# Fitting a minibinder to the small subunit of a nitrite reductase

A binding site made largely of loops poses a mixed chemical problem. On the small subunit of bacterial nitrite reductase [NAD(P)H], nonpolar side chains lie among histidines, charged residues and exposed backbone. A binder has to cover the greasy parts while compensating polar groups for the water it displaces.

Target sequence: MNKGLMINLGPMNQVAVGHGFCFIVKESEIAVFRTRDGNLYAIENKCPHLQGPLADGIIGEGKVVCPLHGHKFDLESGEGSEDGECVKTFNVWEDHNNIMLEYS

Starting minibinder, 92 residues: SKREIKRYAAKVLLANYRAEPNISLDEIAKRQNAYADHQVKLFGLDEDIKKEILKFFSNIKDPVKFEEKRRELIEEKNGTPEDLIELIEELQ

A model of the two together, with the target as the first chain:
Amino acid sequence: MNKGLMINLGPMNQVAVGHGFCFIVKESEIAVFRTRDGNLYAIENKCPHLQGPLADGIIGEGKVVCPLHGHKFDLESGEGSEDGECVKTFNVWEDHNNIMLEYS
Amino acid sequence: SKREIKRYAAKVLLANYRAEPNISLDEIAKRQNAYADHQVKLFGLDEDIKKEILKFFSNIKDPVKFEEKRRELIEEKNGTPEDLIELIEELQ
């Protein structure tokens, strides 16, 4: 079965509202974002352009802007603004004030 | 707020220094300006606040000492955006 591994990343307050935070999960860097409308998103942290840390980018209008060269990624789909660029997304949700991640 | 926006700018600057420790002053200034333009266009940041933030990060009286100290923040310490802001304040 190719079911993902369920991981408790810890309390919600690790990720400030309007910000992202990079978690190390099974040696993968995963950026988790809390948007101001109360949603959680999880994408791979390394920008495919030049490995910029997406967790440090500004978020708005459902997108994150890479802090190095300004490449943009849709937080829900992982689709990039540049042709051929995308990032992997992960299922993430709040459960009893903890961040839960499905790692696959 | 001006404090939060300054913190975001410092966060971006640290990300660039960590990715390219030997980045030139000219290149880092260009990236910081481009990122600030994104903040104005996408999030309605006030142009006067943008100018003030960019001036804060560019107004360093001792660039040689700044380069030494910011490398310490990245290479020998796990420096925060607040640490970088404090360093800049000390060198203005």

All structures here are computer models, and every effect on binding is predicted from them rather than measured. Each round compares a variant with the incumbent, the best design so far.

## Round 1: Tyr35Leu

Tyr35, in the binder's second helix, lies against target Ile58 and Pro67 and hydrogen-bonds to the Ile58 backbone. Does binding get worse or better with Tyr35Leu?

Prediction: Most likely neither.

Leucine keeps both nonpolar contacts but loses the hydrogen bond, suggesting that packing is enough in this version of the interface. Tyr35 stays.

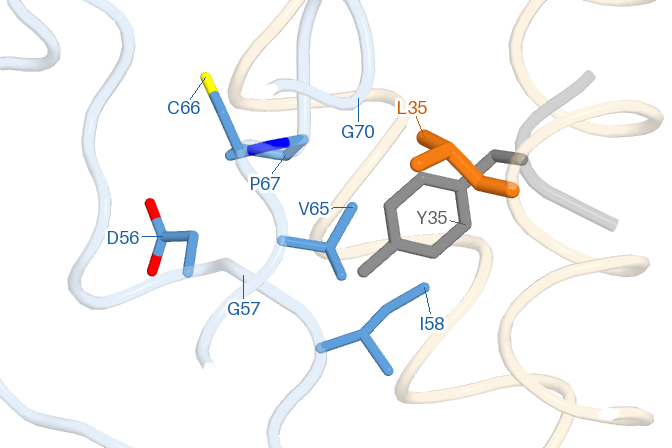
Tyr35Leu near target Ile58 and Pro67, with the old side chain gray, the new one orange and target residues blue. Only one of the repeated predictions is pictured each time, with dashes for its possible hydrogen bonds; some don't hold up in repeat predictions, and the text doesn't count them.

## Round 2: His38Arg

Binder His38, a turn farther along helix 2, rests on target Val65. Would His38Arg compromise the binder's hold?

Prediction: Yes, it probably would.

Arginine cannot be placed reliably in the model. A long, charged side chain may suit the valine poorly, though no contacts confirm this. His38 is kept.

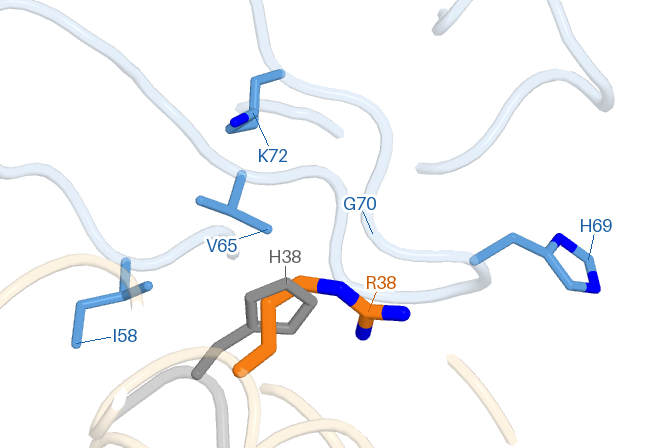
His38Arg with target Val65, His69 and Lys72.

## Round 3: Val12Leu

In the binder's first helix, Val12 sits against target Pro67. Does Val12Leu hurt binding?

Prediction: No, binding is essentially unchanged.

Leucine only grazes Pro67, and the binder shifts. Binder Arg7 gains contact with target His19, and binder Lys11 bonds to the target's Gly20 backbone. Binder Tyr35 leaves target Ile58 for His69, which loses its contact with binder Arg31. Gains and losses plausibly cancel, and the incumbent stands.

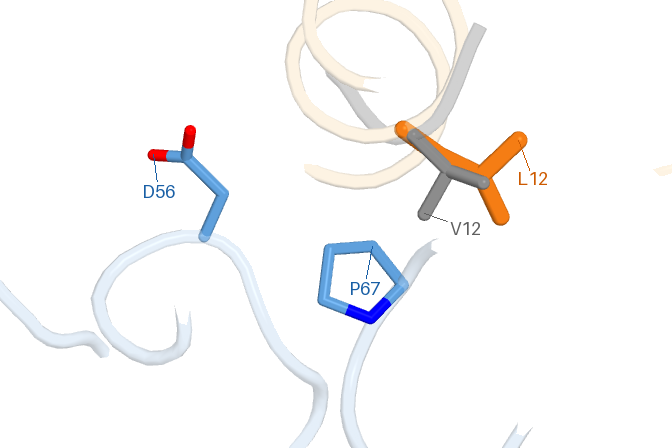
Val12Leu beside target Asp56 and Pro67.

## Round 4: Glu4Lys

Binder Glu4, early in helix 1, forms a salt bridge with target Arg36. Does Glu4Lys affect how the binder binds?

Prediction: It seems to, and binding weakens.

The lysine's position is uncertain, but reversing the charge probably trades attraction to Arg36 for repulsion. Glu4 remains.

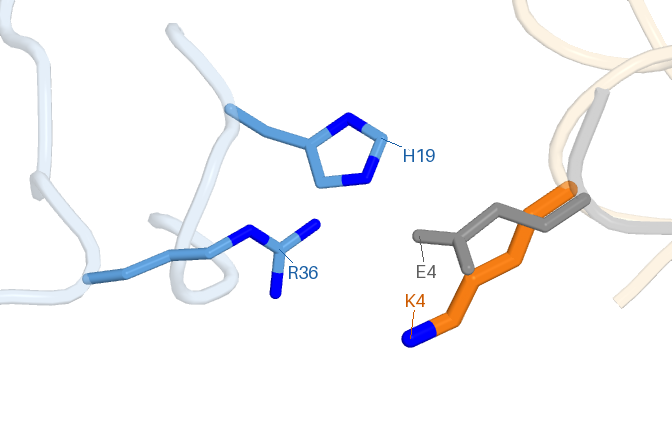
Glu4Lys with target His19 and Arg36.

## Round 5: Tyr8Phe

Binder Tyr8, in helix 1, contacts target His19 and Ile58 and hydrogen-bonds to the Gly18 backbone. How does Tyr8Phe compare with the incumbent?

Prediction: It probably outperforms the incumbent.

The bond to Gly18 goes, but the ring keeps its other contacts and adds target Gly57, while binder Tyr35 now reaches target Cys66. In this setting, the added packing seems to outweigh the lost hydroxyl. Phe8 is carried forward.

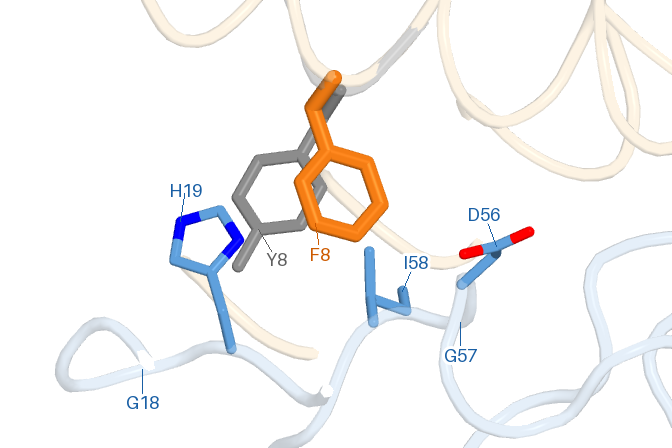
Tyr8Phe among target Gly18, His19, Gly57 and Ile58.

## Round 6: Phe8Leu/Glu20Asp

Binder Phe8 covers target His19, Gly57 and Ile58, while Glu20, in a binder loop, just brushes target His69. Is binding worse or better with Phe8Leu/Glu20Asp?

Prediction: Worse, most likely.

Neither new residue has a dependable modelled position. Leucine may cover this patch less well than a flat ring, but the shorter acid at position 20 could share the blame. Neither mutation is kept.

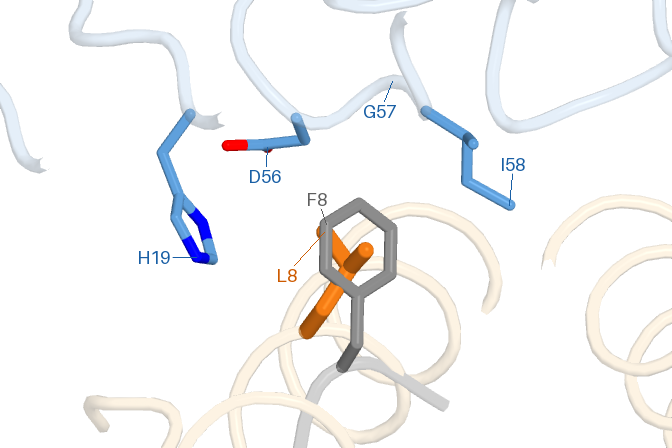
Phe8Leu with target His19, Gly57 and Ile58.

## Round 7: Val12Ser

Binder Val12 offers target Pro67 only a nonpolar contact. Would Val12Ser loosen the binder's hold?

Prediction: Unlikely; the hold would probably tighten a great deal.

Serine still lies against Pro67 and also hydrogen-bonds to its backbone. A small donor apparently suits the proline's carbonyl, which neither valine nor leucine can satisfy with its side chain. Ser12 joins the incumbent.

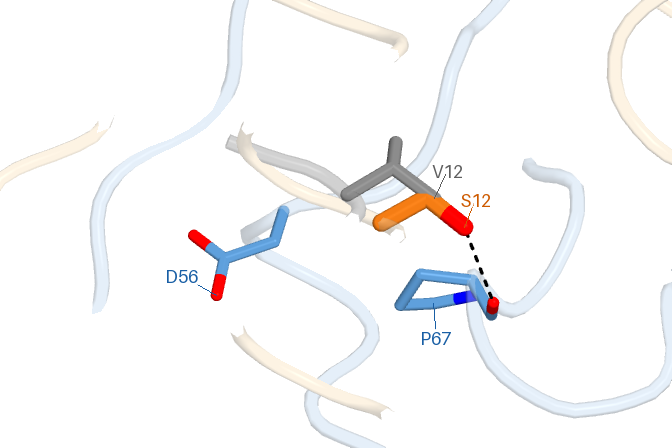
Val12Ser beside target Asp56 and Pro67.

## Round 8: Arg7Val/Phe43Gln

Binder Arg7, in helix 1, skims target His19, and binder Phe43, in helix 2, leans on target Ile58. Does Arg7Val/Phe43Gln hurt binding?

Prediction: No, it helps.

Val7 makes no lasting contact with the target, and Gln43 hardly reaches Ile58. These contacts do not explain the gain, and neither mutation can be credited alone. Both are carried forward.

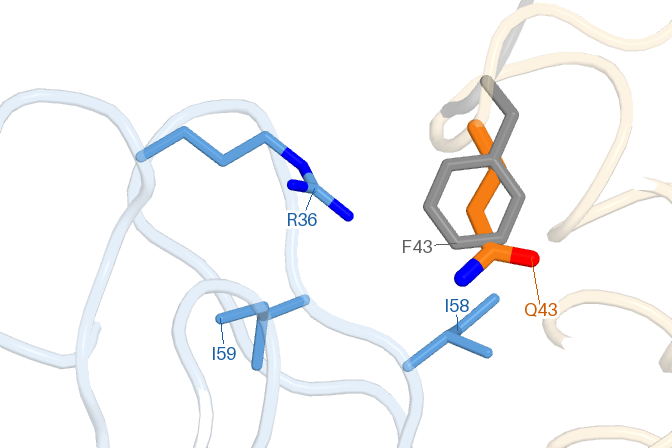
Phe43Gln with target Arg36, Ile58 and Ile59.

## Round 9: Ser12Gly/Leu42Phe

Binder Ser12 bonds to the backbone of target Pro67, and binder Leu42, in helix 2, meets target Ile58, Gly60 and Glu61. Does Ser12Gly/Leu42Phe affect binding?

Prediction: It seems to, and binding weakens sharply.

The model leaves both placements uncertain. Glycine removes the hydroxyl and tends to destabilize helices, while phenylalanine may crowd the target loop. Either could be responsible, and the incumbent stands.

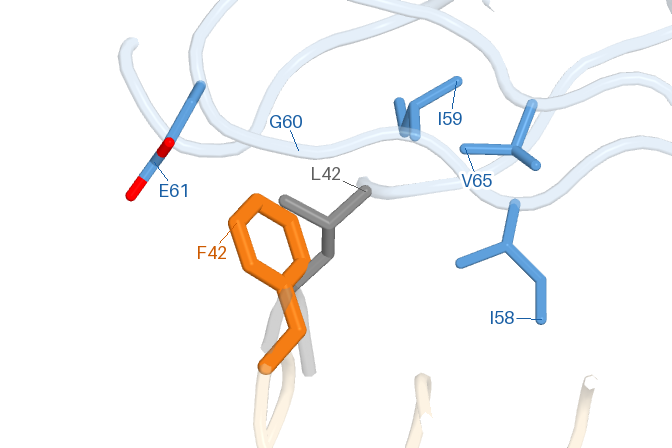
Leu42Phe near target Ile58, Gly60 and Glu61.

## Round 10: Arg31Ser

Binder Arg31, in helix 2, lies along target His69 and hydrogen-bonds to it. How does Arg31Ser fare against the incumbent?

Prediction: It probably underperforms by a wide margin.

Serine loses His69 and makes only a glancing contact with target Leu68. Although it can form hydrogen bonds, it appears too short to span this gap. Arg31 stays.

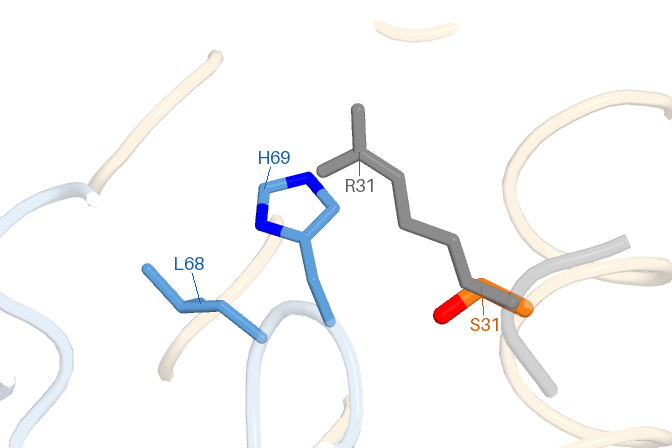
Arg31Ser with target Leu68 and His69.

## Round 11: Ser12Phe/Asn16Tyr

Binder Ser12 and Asn16, a turn apart in helix 1, both hydrogen-bond to the backbone of target Pro67, and Asn16 also touches target Leu68. Does binding get worse or better with Ser12Phe/Asn16Tyr?

Prediction: Much worse, most likely.

Neither ring can be located with confidence. Together they probably forfeit the backbone bonds and crowd the loop, though their effects cannot be separated. Both mutations are dropped.

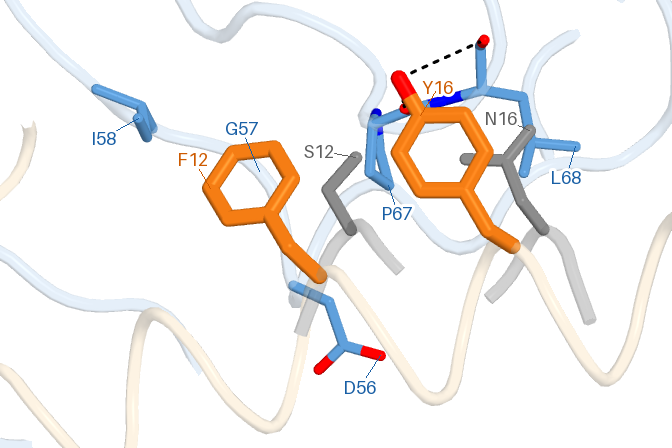
Ser12Phe/Asn16Tyr around target Asp56, Pro67 and Leu68.

## Round 12: Tyr35Phe

Binder Tyr35 now hydrogen-bonds to the backbones of target Ile58 and Val65, nestling against those residues, Cys66 and Pro67. Would Tyr35Phe compromise the hold?

Prediction: Yes, and probably severely.

Phenylalanine retains only nonpolar contact with Ile58 and Pro67. Leucine makes the same contacts in round 1 without a predicted penalty, but the tyrosine it replaces there engages neither Val65 nor Cys66. The hydroxyl seems to matter more in the current interface, and Tyr35 is kept.

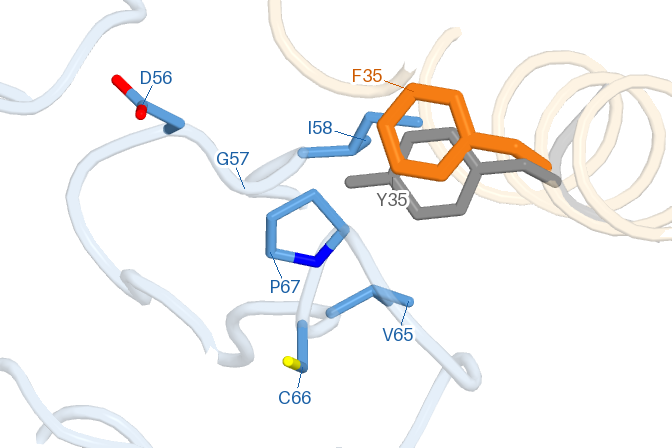
Tyr35Phe among target Ile58, Val65, Cys66 and Pro67.

## Round 13: Phe8Tyr

Binder Phe8 still rests on target His19, Gly57 and Ile58. Does restoring the hydroxyl with Phe8Tyr hurt binding?

Prediction: No, binding is essentially unchanged.

Tyrosine gives up Gly57 but hydrogen-bonds to target His19 and the Gly18 backbone. The His19 bond, absent from the starting design, may explain why the rings tie here but not in round 5. Phe8 remains.

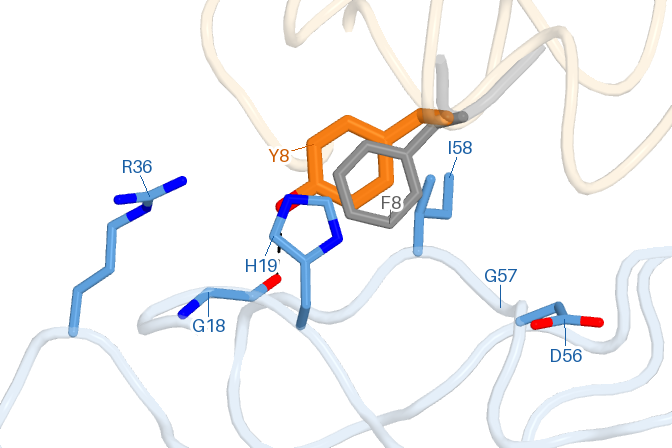
Phe8Tyr with target Gly18, His19, Gly57 and Ile58.

## Round 14: Leu42Gln

Binder Leu42 presents a nonpolar side chain to target Ile58, Gly60 and Glu61. Does Leu42Gln affect binding?

Prediction: It seems to, and binding weakens.

Glutamine touches target Ile58, Val65 and Lys72 and hydrogen-bonds to Lys72 and the Gly60 backbone. Binder His38 also gains contact with target Gly70. The added contacts do not account for the decline; perhaps they fail to repay the cost of stripping water from the amide. Leu42 stays.

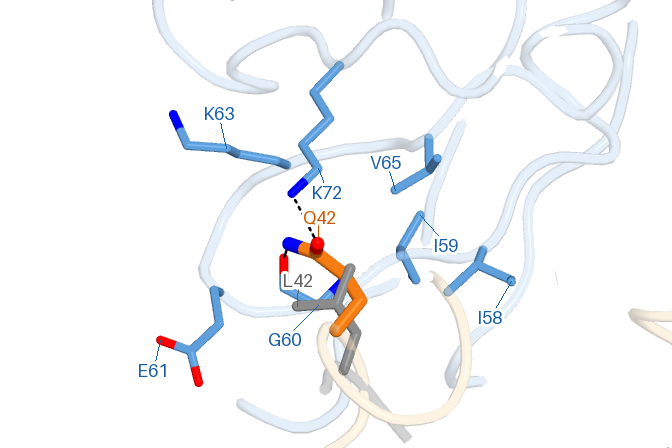
Leu42Gln near target Ile58, Gly60, Val65 and Lys72.

## Round 15: Gln43Asp

Binder Gln43 has only faint contact with target Ile58. How does Gln43Asp compare with the incumbent?

Prediction: It probably falls far short.

Aspartate lightly touches target Arg36, Gly60 and Glu61, and the binder shifts. Target Val65 loses its backbone bond to binder Tyr35 and its contact with binder His38, while binder Leu42 parts from target Glu61. Repulsion between the aspartate and Glu61 may drive this movement. Gln43 is retained.

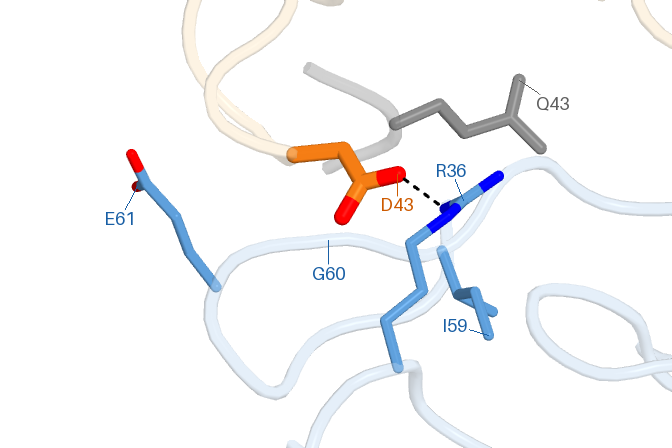
Gln43Asp with target Arg36, Gly60 and Glu61, the old binder superimposed on the new pose.

## Round 16: Leu42Ala

Binder Leu42 spans target Ile58, Gly60 and Glu61. Is binding worse or better with the smaller side chain of Leu42Ala?

Prediction: Most likely neither.

Alanine merely skims target Ile58, Ile59 and Gly60, so leucine's bulk appears dispensable. Given the glutamine result, nonpolar character may matter more here than extensive contact. The incumbent keeps Leu42.

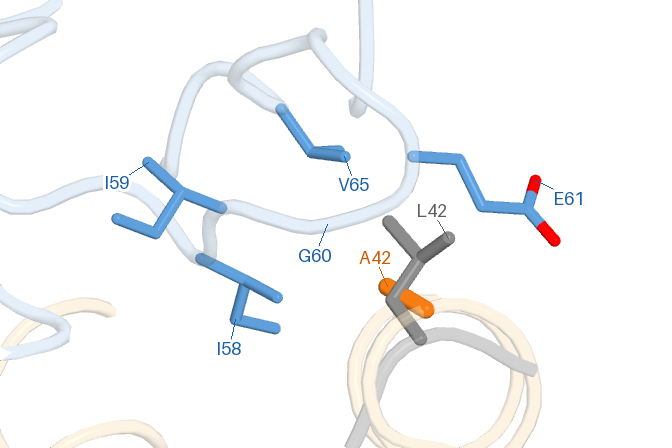
Leu42Ala near target Ile58, Ile59, Gly60 and Glu61.

## The best design

The overall best is Arg7Val/Tyr8Phe/Val12Ser/Phe43Gln, the incumbent since round 8. It is predicted to bind far better than the start, and its interface is modelled with confidence.

Final sequence: SKREIKVFAAKSLLANYRAEPNISLDEIAKRQNAYADHQVKLQGLDEDIKKEILKFFSNIKDPVKFEEKRRELIEEKNGTPEDLIELIEELQ

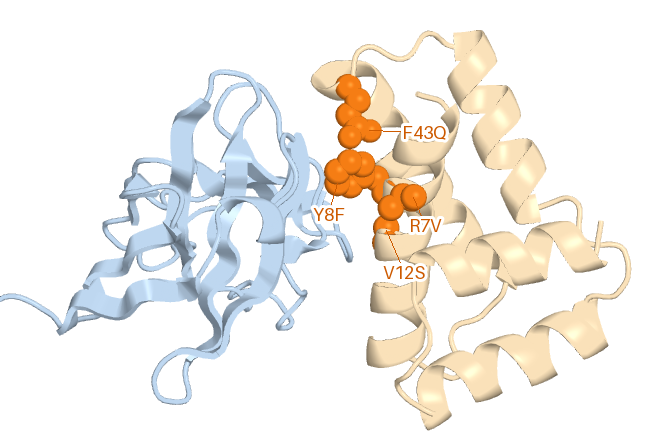
The whole final complex, with the target pale blue, the binder pale orange and the side chains that differ from the start as orange spheres.

## What this target wants from a binder

The predictions favor hydrogen bonds to the target's backbone, set within packing around target Ile58 and Pro67. On the binder, this means a small donor, serine, at position 12 and tyrosine at 35, whose hydroxyl appears important once it also reaches target Val65. Binder Asn16 bonds to the Pro67 backbone too, although it is never tested alone.

Around these, the favored binder has a long arginine at 31 for target His69, glutamate at 4 for target Arg36, and histidine rather than arginine at 38. An aromatic ring suits position 8, with phenylalanine and tyrosine about equal in the final setting. Position 42 accepts leucine or alanine, and valine at 7 with glutamine at 43 is favored as a pair.

The predictions disfavor lysine at binder position 4, a short side chain at 31, glutamine at 42, aspartate at 43, and bulky rings at 12 and 16 together. They also suggest that extra contacts need not improve binding, and that a residue deserves fresh judgment whenever its surroundings change.